The target is the heavy metal-associated (HMA) domain of heavy metal-associated isoprenylated plant protein 26 from Arabidopsis thaliana. The site spans two helices rich in basic residues, along with a neighbouring loop and strand.

Target sequence: LQTVEIKVKMDCEGCERKVRRSVEGMKGVSSVTLEPKAHKVTVVGYVDPNKVVARMSHRTGKKVE

The binder is an antibody Fv, starting from: VH: QVQLQQSGAELARPGASVKLSCKASGYTFTGYQINWVKQRTGQGLEWIGEILPLSDTTYYNEKFKGKATLTADKSSSTAYMQLSSLTSEDSAVYFCTRGNEDDDDSESAYHYWGQGTLVTVSA VL: QAVVTQESALTTSPGETVTLTCRSSTGAVTTLDYANWVQEKPDHLFTGLIGGTSNRLPGVPARFSGSLIGDKAALTITGAQTEDEAIYFCALIGDSADVFGGGTKLTVL

The predicted pose of the binder on its target:
Amino acid sequence: LQTVEIKVKMDCEGCERKVRRSVEGMKGVSSVTLEPKAHKVTVVGYVDPNKVVARMSHRTGKKVE
Amino acid sequence: QVQLQQSGAELARPGASVKLSCKASGYTFTGYQINWVKQRTGQGLEWIGEILPLSDTTYYNEKFKGKATLTADKSSSTAYMQLSSLTSEDSAVYFCTRGNEDDDDSESAYHYWGQGTLVTVSA
Amino acid sequence: QAVVTQESALTTSPGETVTLTCRSSTGAVTTLDYANWVQEKPDHLFTGLIGGTSNRLPGVPARFSGSLIGDKAALTITGAQTEDEAIYFCALIGDSADVFGGGTKLTVL
Repeated sequence: LQTVEIKVKMDCEGCERKVRRSVEGMKGVSSVTLEPKAHKVTVVGYVDPNKVVARMSHRTGKKVE
Repeated sequence: QVQLQQSGAELARPGASVKLSCKASGYTFTGYQINWVKQRTGQGLEWIGEILPLSDTTYYNEKFKGKATLTADKSSSTAYMQLSSLTSEDSAVYFCTRGNEDDDDSESAYHYWGQGTLVTVSA
Repeated sequence: QAVVTQESALTTSPGETVTLTCRSSTGAVTTLDYANWVQEKPDHLFTGLIGGTSNRLPGVPARFSGSLIGDKAALTITGAQTEDEAIYFCALIGDSADVFGGGTKLTVL
């Protein structure tokens, strides 16, 4: 079980929508928490952190760290 | 096999509310978002909103905020849409849809469709 | 709010290649619009064909392909068949809303 903290800018409701959608459907994800003001997404689950970052980056087109 | 079984036709009076259901089977319910789509006779399709059953997060088309309320029951693998304050403009066929999660290059929202629920609003 | 525009009707023949297009009022369609293509057959039978611009969905015949052509999303049917007669909708996945086009009625004669 892993906790992955990701830095990504979410400065609009639509941006939050695409960010959340990008990772909630990933196999192994148990929860997703968005903190838009902190530019932070927390993903908990049996997941590969590198795949989470790559998927979020590809699906949103945003710089993801 | 993936199935989305929708509830039966609704006949309602103006000002009433109806609650439509969409029972999912053949897949892990929490792994995919459910969209709701409106089709009026002779008109195209309108996206109403989506629900992410894992988190119960909802997103709505601004046009439908205050009209539609999306919920999900994980224990029954069923998504719901309540339409409130019905008018004749709400008479339509309503669909639930599910996307496909398994493709990193895909943002698929409309792969599988329910059979539709007819809502008729008449005085 | 974007308006998504499709040809209202197209006619083709069995065995021919036909291309349906999907234009956005807000500018060029890109891969970040994640165009979806959906087929409606009689009696409200909807089936997804393409997601993410070009990804053919499971169970969809190989003759259907999606792409970007110029500023538009496109659905190409290579070797059209009579059962492909249907209405085809595109949907663009926006930041705050998904937007469907008006649909293209494809006739196969």

Numbering runs sequentially along each chain. Each variant is built on, and compared with, the best design so far, called the template. All structures and binding effects here are computed rather than measured, and may be mistaken.

## Moving charges

What follows from heavy-chain D to L at position 103 and S to D at 106, with light-chain D to R at 98? D103 has no stable contact, S106 grazes target R59, and D98 forms salt bridges with target R17 and R21.

Predicted binding is greatly reduced, and no reliable complex emerges. Placing an arginine beside two others is a likely cause, though the swaps are not separated.

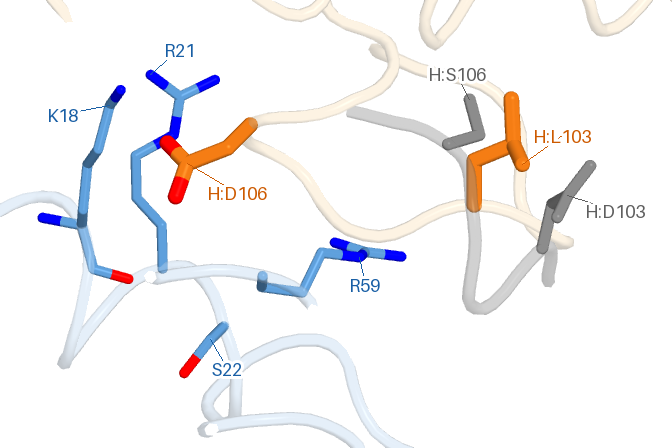
Heavy-chain S106D and D103L, laid onto the template's pose near target K18, R21, S22 and R59, with old side chains gray, new ones orange and target residues blue. Throughout, dashed lines are the polar contacts of just the one model drawn; a bond that most other predictions lack is treated as absent in the text.

## Three aromatics

How does the binder take heavy-chain L to F at position 52, D to F at 104 and D to Y at 105? L52 rests against target R20, R21 and E24, while D104 only brushes R59 and D105 has no lasting partner.

The modelled interface improves, and this variant becomes the template. F52 keeps the same neighbours. F104 lies against target M26, K51 and R55, its backbone hydrogen-bonding to R55 and R59, and Y105 meets A54 and H58. Added packing may explain the gain, but the credit is shared.

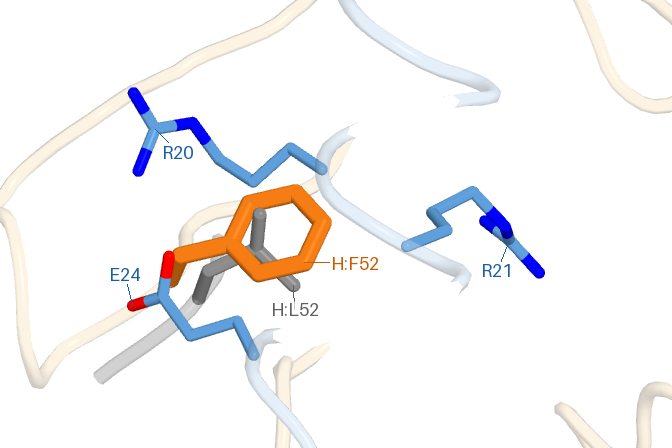
Heavy-chain L52F with target R20, R21 and E24.

## Arginine at 59

Heavy-chain Y59 lies against target E13, E16 and R17. What does Y to R at position 59 do?

It is predicted to impair binding severely. The arginine forms a salt bridge with E13 and still touches R17, but heavy-chain F52 loses target R20 and R21, and heavy-chain E50 stops packing against R17. One ion pair apparently cannot replace the ring, especially with positive charge so close.

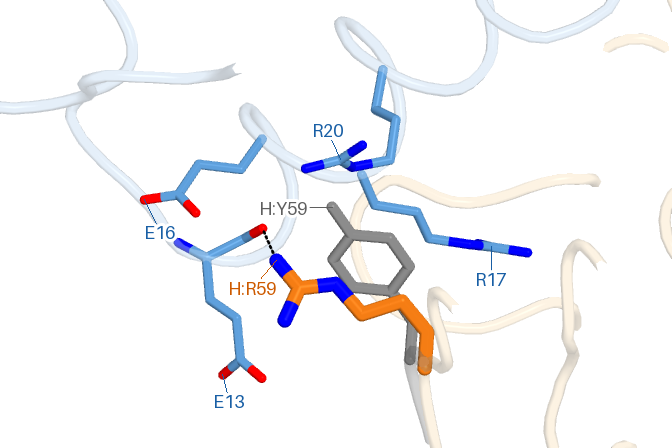
Heavy-chain Y59R with target E13, E16, R17 and R20.

## Histidine at 59

And heavy-chain Y to H at position 59, where tyrosine spans target E13, E16 and R17?

This variant is a poorer predicted binder. Histidine touches only R17, so its smaller ring probably covers too little of the helix.

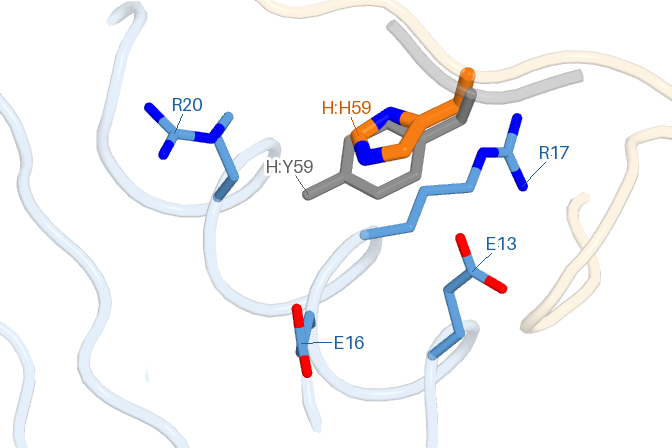
Heavy-chain Y59H with target E13, E16, R17 and R20.

## Redistributing rings

What comes of heavy-chain F to V at position 52, Y to L at 59 and A to F at 109? F52 covers target R20, R21 and E24, Y59 covers E13, E16 and R17, and A109 just reaches R21.

The modelled interface deteriorates sharply, leaving no trustworthy pose. Removing two packing rings could be responsible, as could crowding at 109.

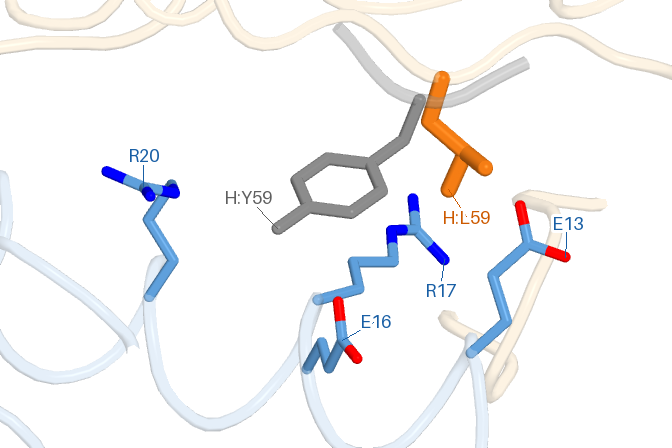
Heavy-chain Y59L with target E13, E16, R17 and R20.

## Threonines in CDR-H3

How do heavy-chain D to T at position 103, F to T at 104 and Y to F at 105 fare? D103's backbone bonds to target R59, F104 contacts M26, K51, R55 and R59, and Y105 meets A54 and H58.

Predicted binding is essentially unchanged, so the template stays. T103 keeps the backbone bond, while T104 and F105 touch only H58. Heavy-chain D102 picks up target R55 and R59, perhaps offsetting the lost packing and light-chain Y34's lost hydrogen bonds.

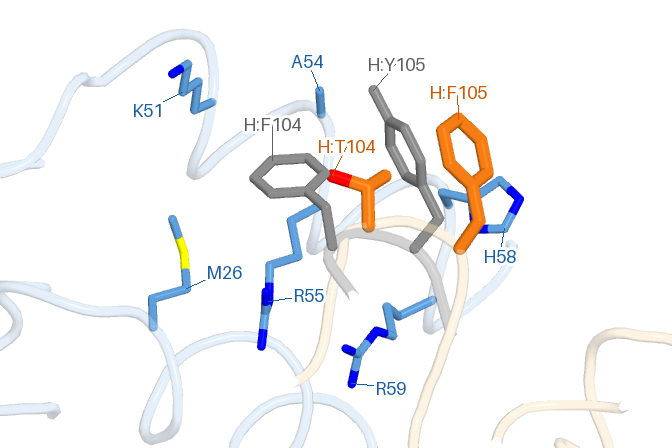
Heavy-chain F104T and Y105F with target M26, K51, A54, R55, H58 and R59.

## Aspartates in CDR-H3

What about heavy-chain F to D at position 104, S to D at 106 and E to D at 107? F104 sits against target M26, K51 and R55, S106's backbone bonds to R59, and E107 pairs with R21 and touches R59.

The set is predicted to be harmless, but is not carried forward. D104 forms a salt bridge with R55, D106 keeps the backbone bond, and D107 still pairs with R21. On this basic surface, charge pairing seems able to stand in for packing.

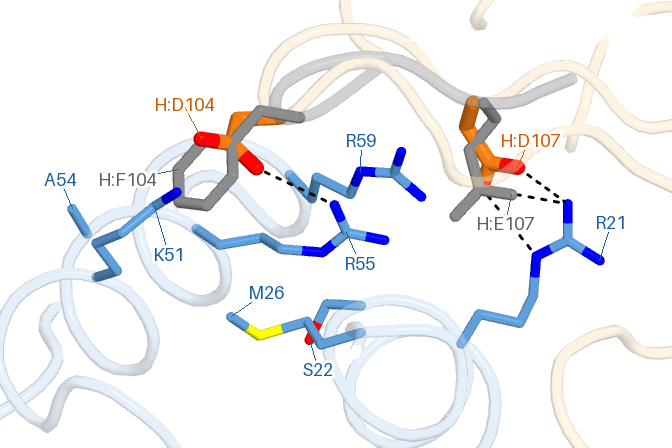
Heavy-chain F104D and E107D with target R21, M26, K51, R55 and R59 among the residues drawn.

## Leucine and proline

What happens with heavy-chain F to L at position 52 and F to P at 104? F52 lies on target R20, R21 and E24, and F104 on M26, K51 and R55, with backbone bonds to R55 and R59.

Predicted binding is reduced. L52 keeps the same partners, but P104 only skims R55, H58 and R59. Proline may restrict the loop while offering neither broad packing nor a polar group, though the smaller residue at 52 could also matter.

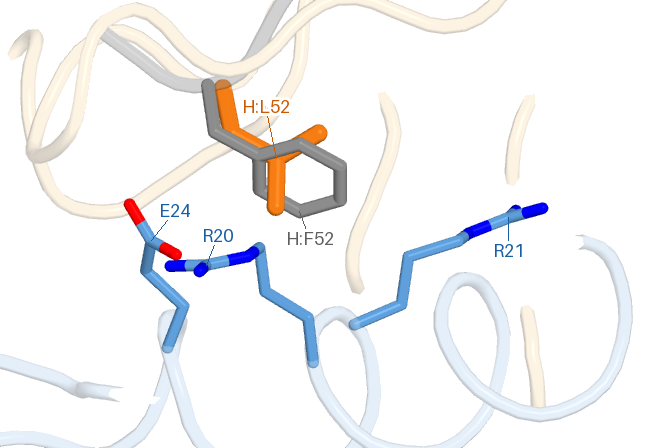
Heavy-chain F52L with target R20, R21 and E24.

## Methionine at 59

How does heavy-chain Y to M at position 59 compare, given tyrosine's contacts with target E13, E16 and R17?

The swap is predicted to be harmful. Methionine reaches E13 and R17 but not E16, and heavy-chain F52 again loses target R20 and R21. Taken together, the replacements suggest that this spot suits a broad, flat ring.

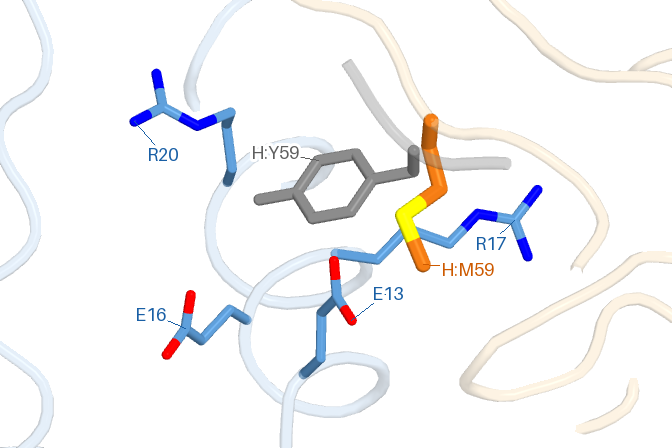
Heavy-chain Y59M with target E13, E16, R17 and R20.

## A swap in each chain

What results from heavy-chain P to I at position 53 with light-chain D to S at 95? P53 has no steady contact. D95 touches target G14, bonds to R17 through its backbone and forms a salt bridge with K18.

This is a better predicted binder and the new template. I53 grazes target E24, and heavy-chain L54 gains V29. S95 keeps the G14 and R17 contacts without the salt bridge. Replacing proline may let CDR-H2 settle better, but neither swap is tested alone.

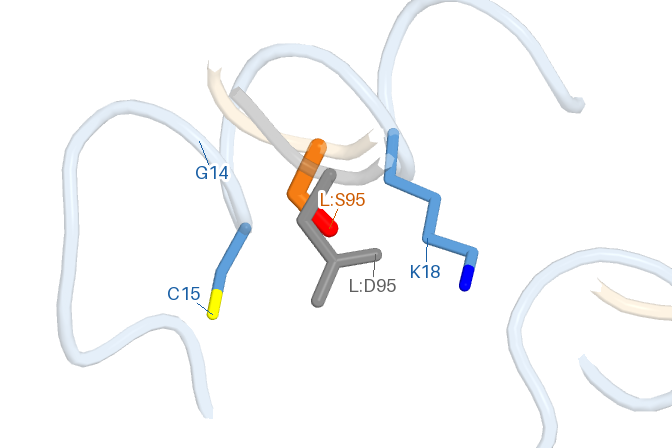
Light-chain D95S with target G14, C15 and K18.

## Tryptophan at 50

Heavy-chain E50 forms salt bridges with target R17 and R21. What is the effect of E to W at position 50?

Predicted binding is drastically reduced, with no dependable pose. Tryptophan removes the charge that pairs with both arginines and is probably too bulky for the space.

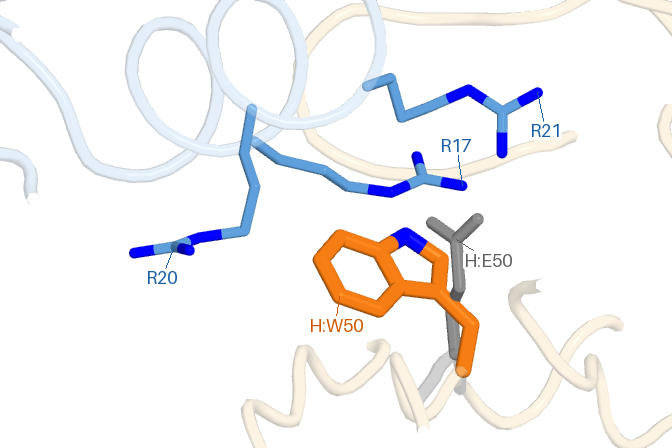
Heavy-chain E50W, laid onto the template's pose, with target R17, R20 and R21.

## Serine at 53

Heavy-chain I53 makes only glancing contact with target E24. What does I to S at position 53 bring?

The modelled interface deteriorates. Serine has no stable target contact, and backbone bonds from heavy-chain F104 to target R59 and from Y105 to target H58 disappear. Local contacts explain little, so isoleucine may act by supporting the loops.

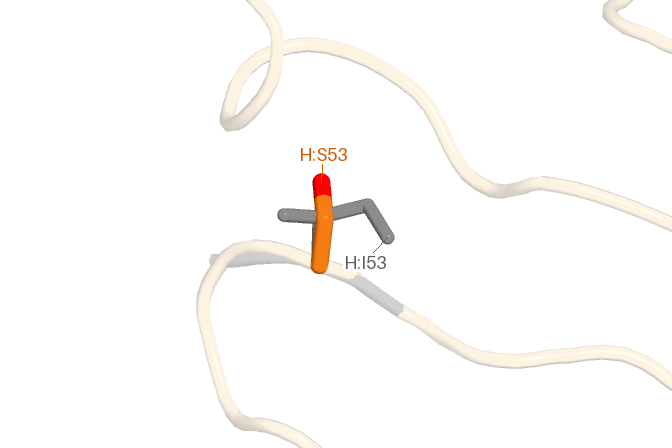
Heavy-chain I53S, with no target residue close enough to be drawn.

## Tyrosine in CDR-L1

Light-chain L32 sits at the fringe of target K18, H58 and R59. How does L to Y at position 32 turn out?

It is predicted to improve binding and joins the template. Y32 lies against target G61, where the lack of a side chain probably lets a ring approach the backbone. Heavy-chain E101, F104 and Y105 also gain packing with target G25, M26 and R55, respectively.

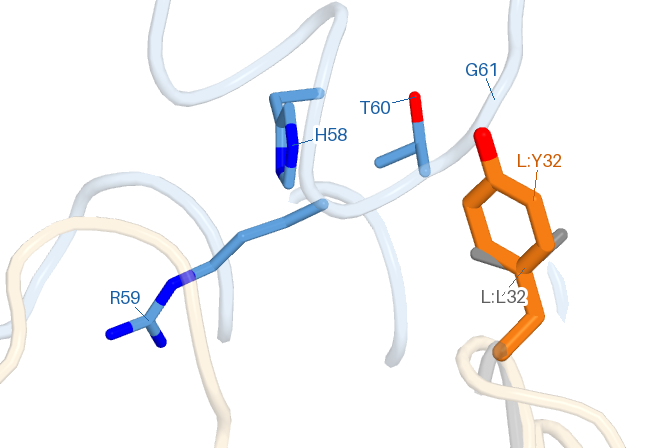
Light-chain L32Y with target H58, R59, T60 and G61.

## Two basic residues

What do heavy-chain L to R at position 54 and Y to K at 105 produce? L54 nestles against target E24, V29 and S30, with a backbone bond to E24, and Y105 rests on R55 and H58.

The variant is a much poorer predicted binder. R54 bonds to E24's backbone and touches S30 but loses V29, while K105 keeps only H58. Lost packing and added positive charge near a basic surface may both contribute.

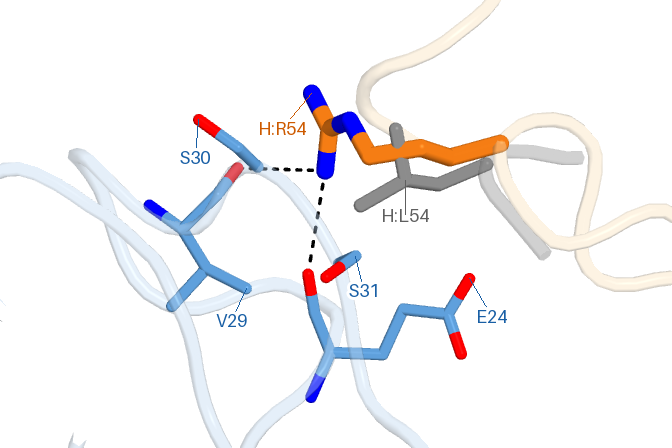
Heavy-chain L54R with target E24, V29, S30 and S31.

## Phenylalanine at 55

Heavy-chain S55 hydrogen-bonds to target R20 and E24. What follows S to F at position 55?

The swap is predicted to be very harmful. F55 touches target E24, V29, S30 and S31, but serine's hydrogen bonds are gone, and heavy-chain F52 loses target R20 and R21. The ring seems to buy its contacts by displacing the loop.

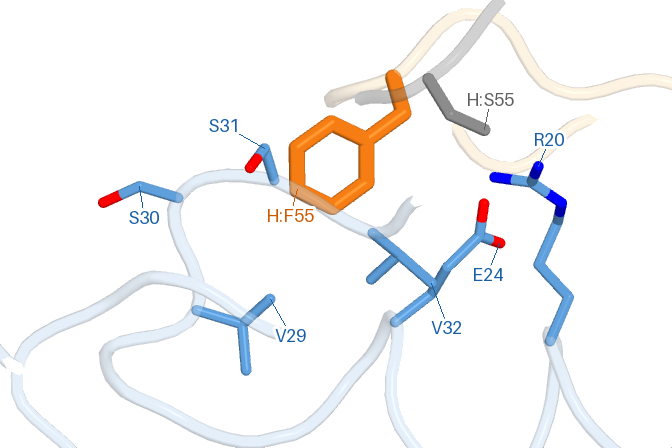
Heavy-chain S55F with target R20, E24, V29, S30, S31 and V32.

## Tyrosine in CDR-L3

Light-chain S95 touches target G14 and K18, and its backbone bonds to R17. What does S to Y at position 95 change?

Predicted binding is about the same, and serine stays. Tyrosine adds target C15 but gives up the backbone bond, plausibly an even trade.

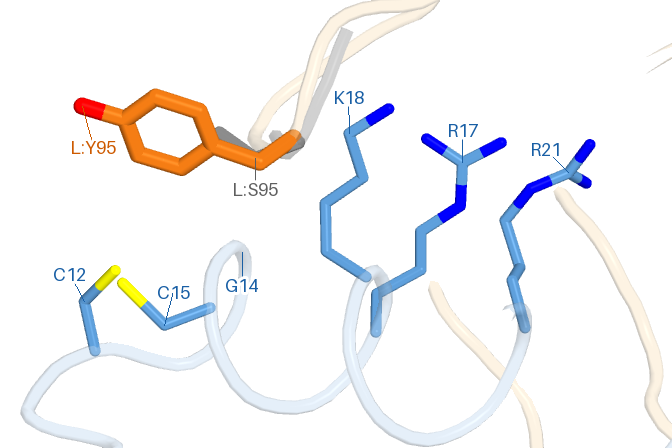
Light-chain S95Y with target C12, G14, C15, R17, K18 and R21.

## Glutamate and threonine

How does the template respond to heavy-chain G to E at position 31 and L to T at 54? G31 brushes target G25, and L54 contacts E24, V29 and S30.

The pair is predicted to impair binding. E31 only grazes G25 and K27, while T54 keeps E24 packing alone. Threonine is probably too short to reach V29, although either swap could be responsible.

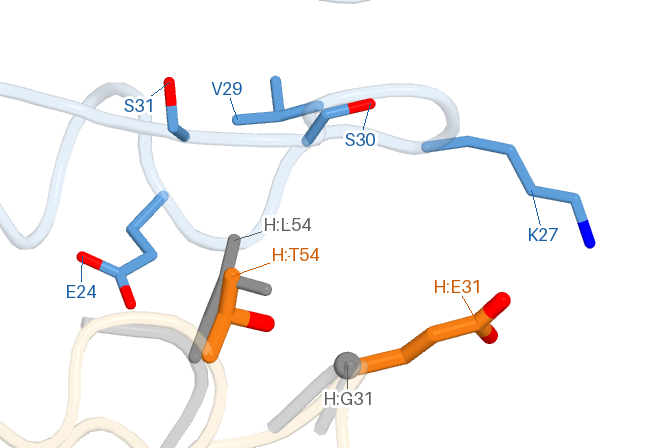
Heavy-chain L54T and G31E with target E24, K27, V29, S30 and S31.

## What the predictions favor

The best design carries heavy-chain L52F, P53I, D104F and D105Y with light-chain L32Y and D95S. It is a far better predicted binder than the start, with a confidently modelled interface.

Its sequence: VH: QVQLQQSGAELARPGASVKLSCKASGYTFTGYQINWVKQRTGQGLEWIGEIFILSDTTYYNEKFKGKATLTADKSSSTAYMQLSSLTSEDSAVYFCTRGNEDDFYSESAYHYWGQGTLVTVSA VL: QAVVTQESALTTSPGETVTLTCRSSTGAVTTYDYANWVQEKPDHLFTGLIGGTSNRLPGVPARFSGSLIGDKAALTITGAQTEDEAIYFCALIGSSADVFGGGTKLTVL

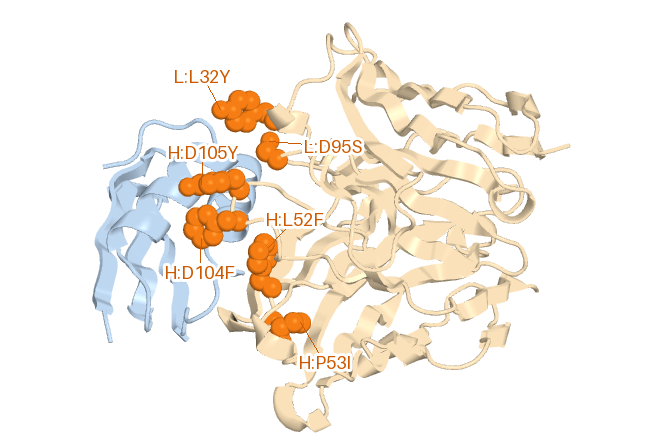
The final complex, with the target pale blue, the binder pale orange and side chains that differ from the start as orange spheres.

The predictions favor acidic side chains facing target R17 and R21, supplied by heavy-chain E50 and E107 and light-chain D98. Around them, they favor broad rings at heavy-chain 52 and 59, lying along that helix. Near target E24 and V29, the preferred heavy-chain pattern is hydrophobic residues at 53 and 54, then a small hydrogen-bonding serine at 55.

The helix bearing target R55, H58 and R59 appears more accommodating. Heavy-chain CDR-H3 holds R59 through backbone bonds, and position 104 can be aromatic, polar or acidic in the combinations tried. Light-chain 32 favors tyrosine against target G61, while light-chain 95 accepts serine or tyrosine.

The predictions argue against adding positive charge near the target's arginines, putting bulky rings at heavy-chain 50 or 55, and giving up the tyrosine at heavy-chain 59.